Walk-through of an antibody Fv designed against an N-acetyltransferase

Target, an N-acetyltransferase from the Bacteroidota/Chlorobiota group (the sequence may be one domain of it): MADYPIRNNPEKKRFELSLDGRIAFVDYILLPTRIIYTHTDVPPALEGRGVGSALARHVLDFAREQGLSVQPLCPFIASYMRRHREEYEDLLAPGFRI

Starting design, an antibody Fv with heavy chain (H:) and light chain (L:), each numbered sequentially from its first residue: VH: QVQLVQSGAEVKKPGESVKVSCKASGYTFTKFLMHWVRQAPGQGLEWMGWIYAGSGKTQYNEKFKGRVTITADKSTSTAYMELSSLRSEDTAVYYCARPLLGLAYWGQGTTVTVSS VL: DIQMTQSPSSLSASVGDRVTITCKASQNINNNLAWYQQKPGKAPKLLISSASTLFSGVPSRFSGSGSGTDFTLTISSLQPEDFATYFCQQHYKTPYTFGQGTKVEIK

Backbone model:
């Protein structure tokens, strides 16, 4: 798995991966007991390099480490969770399905 | 409502092992990490590691790797921390804690005294 | 490892005073900083997470600010029950680390 540096930008409320002068990101809304992942953008120039998967793992691992449940409004994050149910399905906020 | 209840105080000799328990209630035990943190007398807090009860996955502070083992029993909602090859400098209060952004919920602490 | 350095190590203040405690991280931790209060013989109590978010049930006289490497805990009007030791802690990356503590004594 590619080990890209990912930072949380709390001012823009998103996780960012900077590579080759471009930024891939996952937007979020942080609530007291859950985090909502609302939008994922991977620039076309970064596709096929594992960037999207690295972002998805990072934001889901962040939620687990912080004790937050996840509301995956973003289809990319929802799909990633679905493909890795055994690892991440338990993070789902009450009432959500993938 | 979240409650973490730890086992009682222990007195040990150097070279022995200690196993501290932390019984969780008021939440789904398998959905959250459980951290272990210790505090030597008159000193600050030192993170030892965590377990994810859902999978058994652990991460340890390298300072303790080789001597610390963290486990969980899903059927009793209980986490355990075992520290082997005890030394006098392992005398401390040992805490379990569950995160919610920071370490939001703490056990009452277990005093472990290591004396010759 | 990320070193957390608190300042001051102790202070004395009167009831009603504004108290400020600082915490410096050895590298950028964004806003991944928590503050704890600990009274003798008790477990730490979470006050603030994510640098500035007040934990449920914590009095509004407590506030946190900062991002990056420099963080501040402020008690706007010190009360007798605020006699305690305060710790900062980074939750950015493992091993998670704590500041050495600041003891607040009430005159």
């Amino acid at each position: 798995m590619a080990d890209y540096p990912i930072r949380n930008n709390p001012e823009k409320k998103r996780f960012e991966l900077s590579l080759d002068g471009r930024i891939a990101f996952v937007d979020y809304i942080l609530l007291p007991t859950r985090i909502i992942y609302t939008h994922t953008d991977v620039p076309p120039a970064l596709e096929g390099r594992g960037v999207g998967s690295a972002l998805a793992r990072h934001v889901l691992d962040f939620a687990r480490e912080q004790g937050l449940s996840v509301q995956p409004l973003c289809p990319f994050i929802a799909s990633y969770m679905r493909r890795h149910r055994e690892e991440y399905e338990d993070l789902l906020a009450p009432g959500f399905r993938i | 409502q979240v409650q973490l209840v730890q086992s009682g105080a222990e007195v040990k000799k150097p070279g022995e092992s200690v196993k501290v328990s932390c019984k969780a209630s008021g939440y789904t035990f398998t959905k959250f990490l459980m951290h272990w943190v210790r505090q030597a007398p008159g000193q600050g807090l030192e993170w030892m590691g965590w377990i994810y009860a859902g999978s058994g996955k652990t991460q340890y502070n390298e300072k303790f790797k080789g001597r610390v083992t963290i486990t969980a029993d899903k059927s009793t909602s209980t986490a355990y921390m075992e520290l082997s090859s005890l030394r006098s400098e392992d005398t401390a209060v040992y805490y379990c804690a569950r995160p919610l952004l920071g370490l939001a919920y703490w056990g009452q602490g277990t005093t472990v005294t290591v004396s010759s | 490892d990320i070193q957390m350095t608190q300042s001051p190590s102790s202070l004395s203040a009167s009831v009603g005073d504004r108290v400020t405690i600082t915490c410096k991280a050895s590298q950028n931790i964004n806003n991944n900083l928590a503050w704890y209060q600990q009274k003798p013989g008790k477990a730490p109590k979470l006050l603030i997470s994510s640098a500035s978010t007040l934990f449920s049930g914590v009095p509004s006289r407590f506030s946190g600010s900062g991002s990056g490497t420099d963080f501040t805990l402020t008690i706007s009007s010190l009360q007798p029950e605020d006699f305690a030791t305060y710790f900062c802690q980074q939750h950015y990356k493992t091993p998670y680390t704590f500041g050495q503590g600041t003891k607040v004594e009430i005159k």

None of these binders was made or tested in a laboratory; their structures and their binding effects alike are computer predictions.

1. The sequence containing H:Phe32Met + H:Pro99Asp + L:Asn31Leu was predicted to bind the target far more loosely, so the starting design remained the template. In it, H:Phe32 (CDR-H1) packed on target Gly67, H:Pro99 (CDR-H3) lightly touched target Glu65, Gln66 and Gly67, and L:Asn31 (CDR-L1) packed on target Pro10. The variant had no reliable predicted pose, so its new contacts are unknown. One possible reason is that H:Asp99 put a negative charge near acidic Glu65.

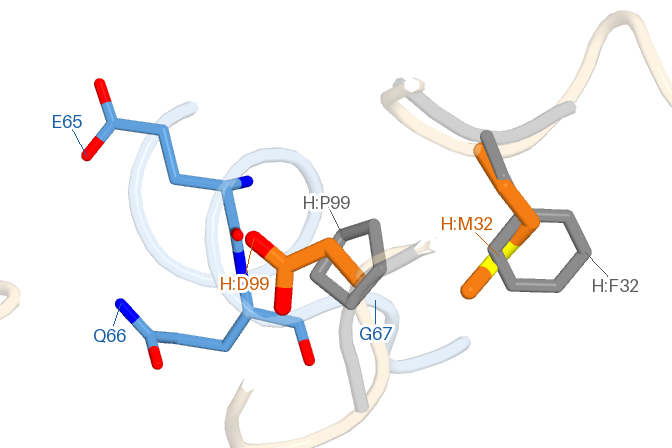
H:Phe32Met and H:Pro99Asp near target Glu65, Gln66 and Gly67, with the old side chains in gray, the new ones in orange and the target in blue, the variant laid onto the earlier design's pose. Throughout, dashed lines are the polar contacts of just the one model drawn; the discussion ignores those that don't recur across predictions.

2. When it came to H:Arg98His + H:Leu101Thr + L:His91Ser, binding to the target was predicted to get much worse, and the template stayed as it was. H:Arg98 (CDR-H3) had only grazed target Gly67. H:Leu101 (CDR-H3) packed on target Gln66 and Leu68 and paired backbone to backbone with Gln66, while L:His91 (CDR-L3) hydrogen-bonded to Gln66. The model could not place the variant dependably. Perhaps the shorter L:Ser91 could not reach Gln66.

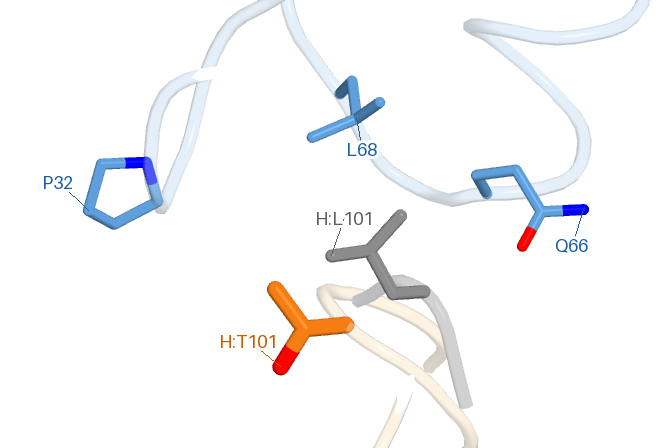
H:Leu101Thr near target Pro32, Gln66 and Leu68, with the variant laid onto the earlier design's pose.

3. Affinity of the binder for the target following H:Leu101Tyr + L:Asn32Tyr, with the template as reference, was predicted to decrease sharply; neither mutation was kept. H:Leu101 had supplied the packing and backbone pairing described above, and L:Asn32 (CDR-L1) had made slight contact with target Phe62. What replaced those contacts is unclear, as no trustworthy pose emerged. Tyrosine is larger than leucine and may not have fitted the space at H:101.

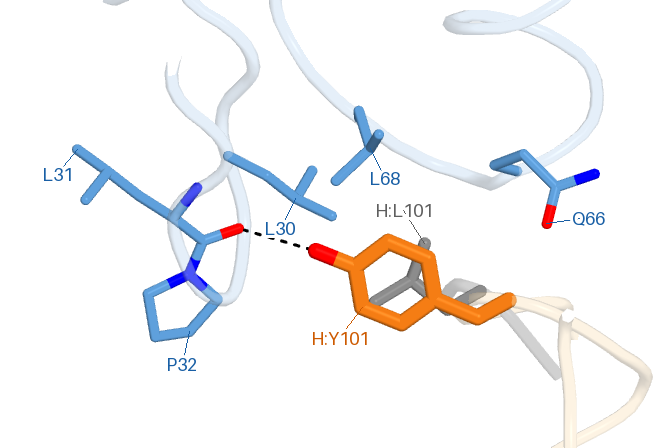
H:Leu101Tyr near target Leu30, Leu31, Pro32, Gln66 and Leu68.

4. Relative to the template, H:Phe32Ser + H:Arg98His + L:Asn31Leu seemed, by prediction, to strongly disfavor complex formation with the target, and the template was unchanged. The mutations touched the packing of H:Phe32 on target Gly67, the faint contact of H:Arg98 with the same glycine, and the packing of L:Asn31 on target Pro10. The variant's own contacts could not be read with confidence. Serine lacks the aromatic ring of H:Phe32, which may have mattered.

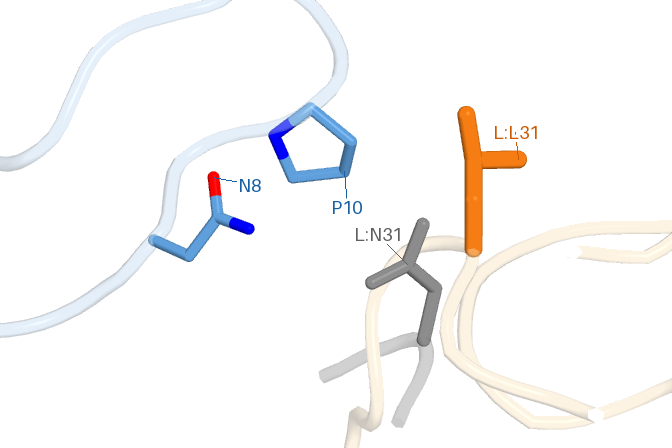
L:Asn31Leu near target Asn8 and Pro10.

5. The sequence containing H:Lys31Tyr + H:Leu33Phe + L:Asn32Leu was predicted to bind the target far more loosely, and the template was retained. In CDR-H1, H:Lys31 had brushed target Asp90 and Leu92, and H:Leu33 had packed on target Arg64 and Glu65; L:Asn32 had lightly met target Phe62. The predicted complex was too uncertain to show what followed. Losing the positive charge of H:Lys31 near acidic Asp90 may have contributed.

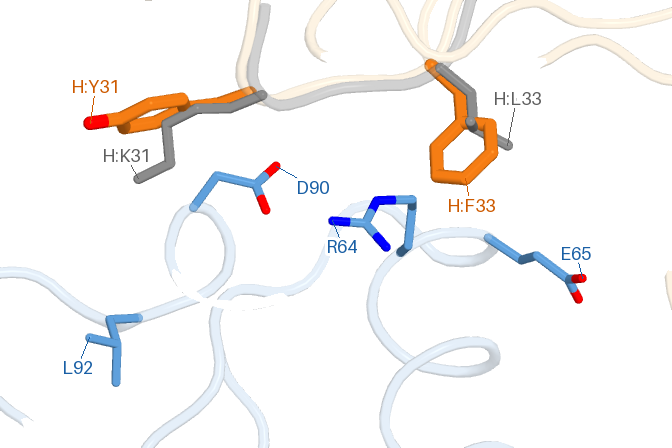
H:Lys31Tyr and H:Leu33Phe near target Arg64, Glu65, Asp90 and Leu92, with the variant laid onto the earlier design's pose.

6. When it came to H:Phe32Val + H:Leu101Ile, binding to the target was predicted to get much worse, leaving the template in place. H:Phe32 had packed on target Gly67, and H:Leu101 on target Gln66 and Leu68. Again the new arrangement could not be trusted. Isoleucine is as hydrophobic as leucine and about the same size, so lost greasiness at H:101 is an unlikely cause; valine's lack of an aromatic ring at H:32 is a possible one.

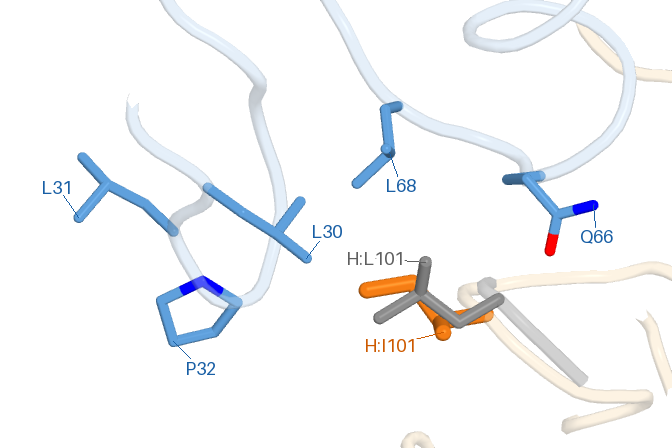
H:Leu101Ile near target Leu30, Leu31, Pro32, Gln66 and Leu68.

7. Affinity of the binder for the target following L:Asn30Asp + L:Ala51Phe, with the template as reference, was predicted to increase, and both mutations were carried into a new template. L:Asp30 (CDR-L1) kept the hydrogen bond from its side chain to the backbone of target Asn8 and also packed on that residue. L:51 (CDR-L2) had no steady target contact before or after. The negative charge of L:Asp30 may suit a site beside basic target Arg7, but the two mutations were not separated.

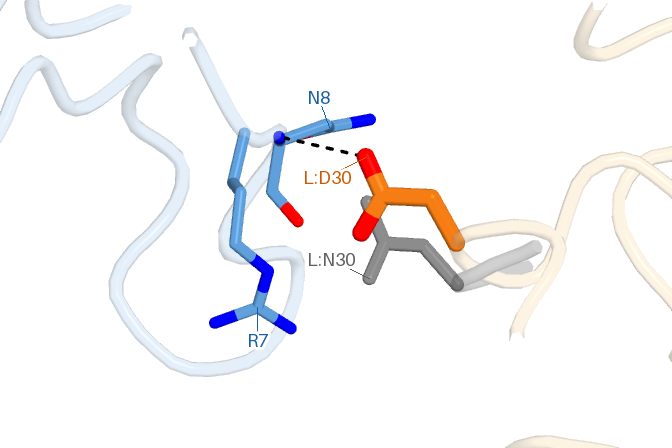
L:Asn30Asp near target Arg7 and Asn8.

8. Relative to the template, H:Phe32Ser + H:Leu33Trp seemed, by prediction, to strongly disfavor complex formation with the target; the template kept its L:Asp30 and L:Phe51 and took on nothing new. Before the change, H:Phe32 packed on target Gly67 and H:Leu33 on target Arg64 and Glu65. The model offered no dependable replacement for either contact. Tryptophan is much bulkier than leucine and may have crowded this spot.

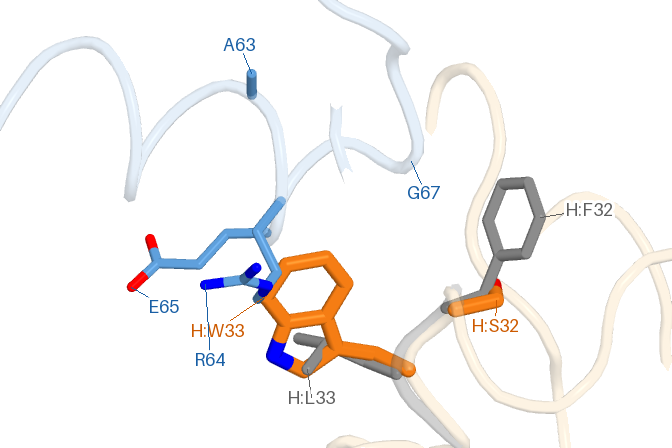
H:Phe32Ser and H:Leu33Trp near target Ala63, Arg64, Glu65 and Gly67, with the variant laid onto the earlier design's pose.

9. The sequence containing H:Phe32Val + H:Leu101Ala + L:Tyr96Thr was predicted to bind the target far more loosely, so the template stood. H:Phe32 had packed on target Gly67, H:Leu101 on target Gln66 and Leu68, and L:Tyr96 (CDR-L3) had made marginal contact with target Glu65. Their successors could not be located reliably. Alanine keeps little of leucine's side chain, so lost packing at H:101 is a plausible part of the cause.

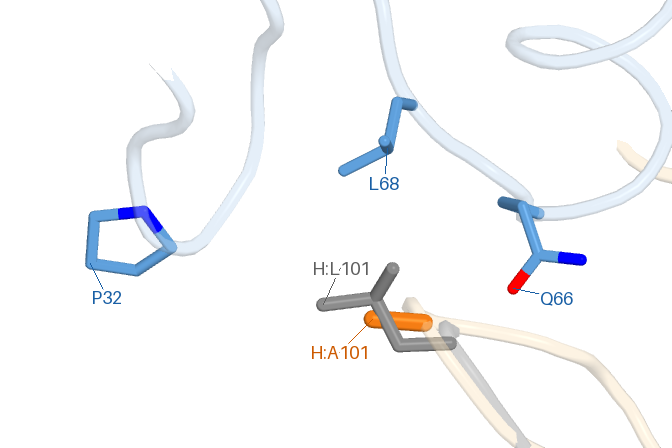
H:Leu101Ala near target Pro32, Gln66 and Leu68.

10. When it came to L:Asn32Gln, binding to the target was predicted to get better, and the mutation joined the template. L:Asn32 had only skimmed target Phe62, whereas L:Gln32 formed a hydrogen bond to target Gln66. Glutamine has the same amide group as asparagine on a longer side chain, which probably helped it reach. As the only mutation, it can be credited with the predicted gain.

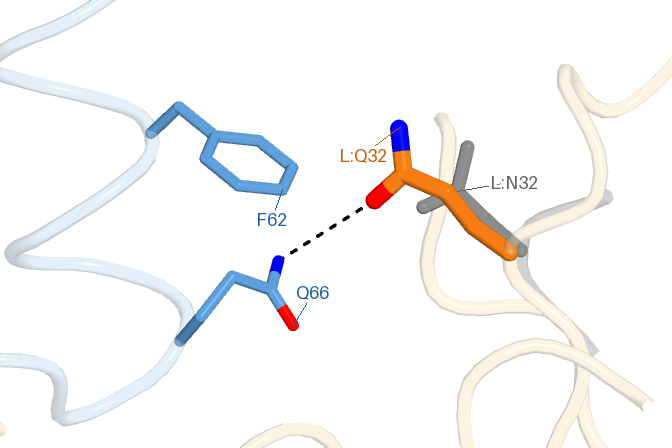
L:Asn32Gln near target Phe62 and Gln66.

11. Affinity of the binder for the target following H:Tyr52Phe + L:Asn28His, with the template as reference, was predicted to be maintained, and neither mutation was adopted. H:Phe52 (CDR-H2) still packed on target Arg64 but, without tyrosine's hydroxyl, lost the hydrogen bonds to Arg64 and Asp90. L:His28 (CDR-L1) gained one to target Arg7, where L:Asn28 had no steady contact. The gain may have offset the loss, though the pair was never split.

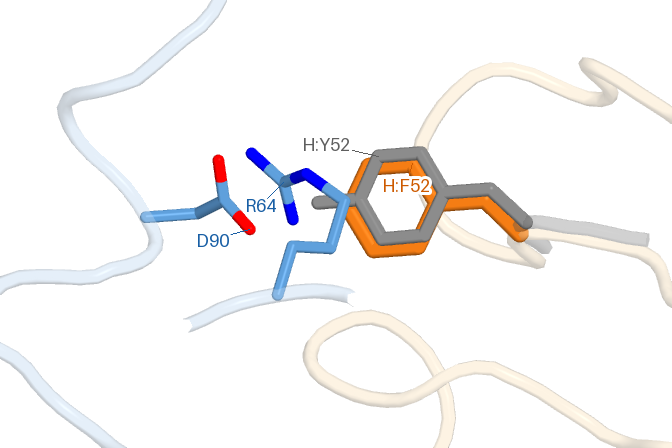
H:Tyr52Phe near target Arg64 and Asp90.

12. Relative to the template, H:Ser55Lys + L:Asn31Thr + L:Leu54Asn seemed, by prediction, to favor complex formation with the target, and all three became part of the template. H:Lys55 (CDR-H2), replacing a serine without steady contact, hydrogen-bonded to the backbone of target Glu86. L:Thr31 hydrogen-bonded to target Asn8 and packed on Pro10, which L:Asn31 had only grazed by then. L:54 (CDR-L2) touched nothing steadily in either form. Elsewhere, H:Leu101 gained packing on target Leu30, L:Gln32 on Phe62 and L:Phe51 on Asn8, while H:Tyr52 lost its hydrogen bond to Arg64. A positive charge near acidic Glu86 may have helped, but no single mutation can be credited.

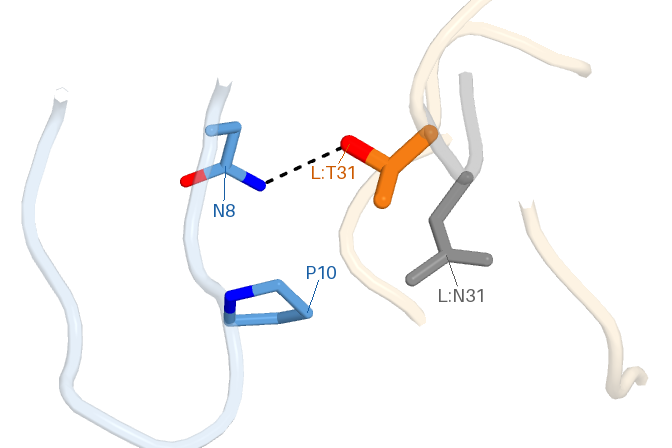
L:Asn31Thr near target Asn8 and Pro10.

13. The sequence containing L:Phe51Ala was predicted to bind the target more loosely, and L:Phe51 was kept. In the template, this residue packed on target Asn8, Phe15, Tyr28, Leu30 and Phe62; L:Ala51 had no steady contact. L:Thr31 also lost its hydrogen bond to Asn8. H:Leu33 gained packing on Glu65 and H:Tyr52 a hydrogen bond to Arg64, evidently without making up the difference. Alanine is probably too small to fill the place of the ring.

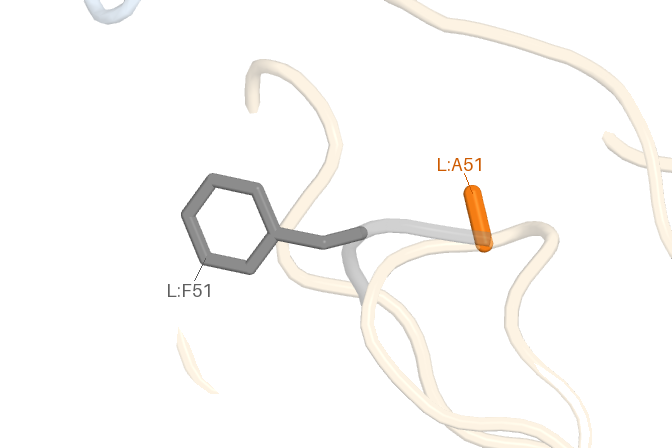
L:Phe51Ala, with the old binder laid onto the new pose and no target residue close enough to be drawn.

14. When it came to H:Gly102Gln, binding to the target was predicted to get much worse, and the glycine stayed. Both residues (CDR-H3) touched target Gln66 only slightly, so the direct contact does not explain the result. Around it, H:Leu101 lost side-chain packing on Gln66, L:Asp30 lost packing on Asn8, and L:Thr31 lost its hydrogen bond to Asn8. New hydrogen bonds ran from H:Tyr52 to Arg64 and from the H:Leu101 backbone to Gln66. Glutamine's bulk may have disturbed the neighboring contacts.

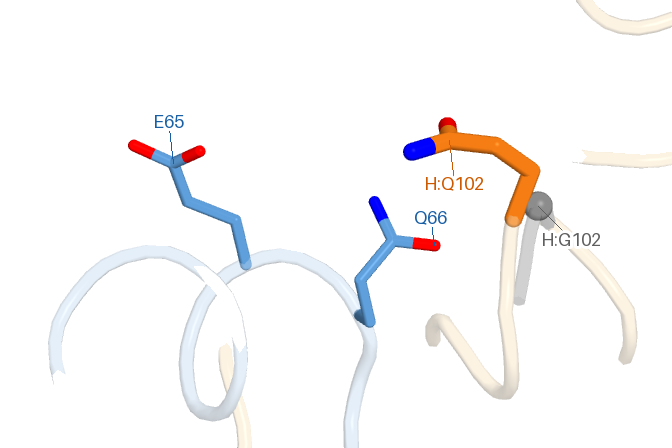
H:Gly102Gln near target Glu65 and Gln66.

15. Affinity of the binder for the target following L:Phe51Leu, with the template as reference, was predicted to be maintained, and the template did not change. L:Leu51 packed only on target Phe62, giving up the wider contacts of L:Phe51, while H:Tyr52 gained a hydrogen bond to Arg64. Leucine is still a sizable hydrophobic residue, which may be why it served about as well here when alanine did not.

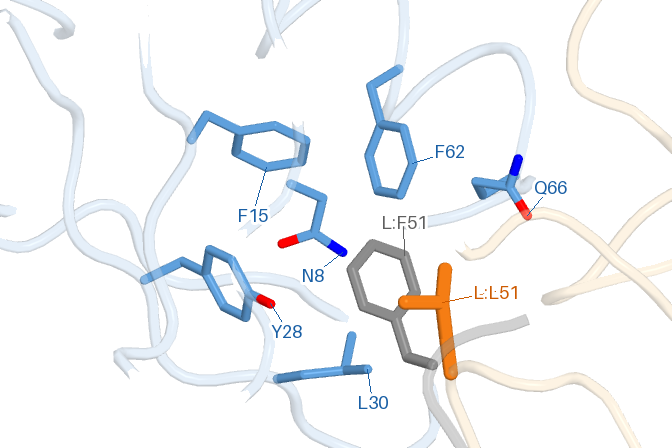
L:Phe51Leu near target Asn8, Phe15, Tyr28, Leu30, Phe62 and Gln66.

The best design overall was the variant from paragraph 12, predicted to bind far more tightly than the starting design. It carries H:Ser55Lys + L:Asn30Asp + L:Asn31Thr + L:Asn32Gln + L:Ala51Phe + L:Leu54Asn: VH: QVQLVQSGAEVKKPGESVKVSCKASGYTFTKFLMHWVRQAPGQGLEWMGWIYAGKGKTQYNEKFKGRVTITADKSTSTAYMELSSLRSEDTAVYYCARPLLGLAYWGQGTTVTVSS VL: DIQMTQSPSSLSASVGDRVTITCKASQNIDTQLAWYQQKPGKAPKLLISSFSTNFSGVPSRFSGSGSGTDFTLTISSLQPEDFATYFCQQHYKTPYTFGQGTKVEIK

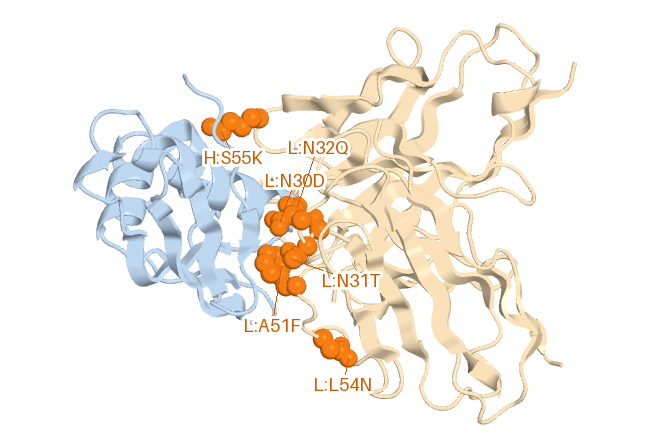
The whole final complex, with the target in pale blue, the binder in pale orange and the side chains that differ from the start as orange spheres.

What this target wants from a binder

On the heavy chain, the predictions favor keeping H:Phe32 against target Gly67 and H:Leu101 against Leu30, Gln66 and Leu68. Methionine, serine and valine at H:32, and threonine, tyrosine, isoleucine and alanine at H:101, all appeared in much weaker predicted variants, though always alongside other mutations. The same doubt covers phenylalanine and tryptophan at H:33, where leucine was kept. H:Gly102 is better supported: glutamine there was predicted to be strongly harmful on its own. H:Tyr52 packs on Arg64, but its hydroxyl may be dispensable, and a lysine at H:55 is a reasonable partner for the acidic stretch at Glu86.

On the light chain, the predictions favor small or medium polar side chains along CDR-L1: aspartate at L:30 and threonine at L:31, both supported only in combination, and glutamine at L:32, supported alone. Leucine at L:31, and leucine or tyrosine at L:32, occurred only in combinations that fared badly. L:51 wants a large hydrophobic side chain, phenylalanine or leucine, facing Phe62; alanine is too little. L:His91, which hydrogen-bonds to Gln66, is best left alone, since its one replacement came in a failed combination.

Above all, the predictions advise against disturbing the CDR-H3 contacts around Gln66, and favor seeking gains at the edges, where polar or charged side chains can find new partners.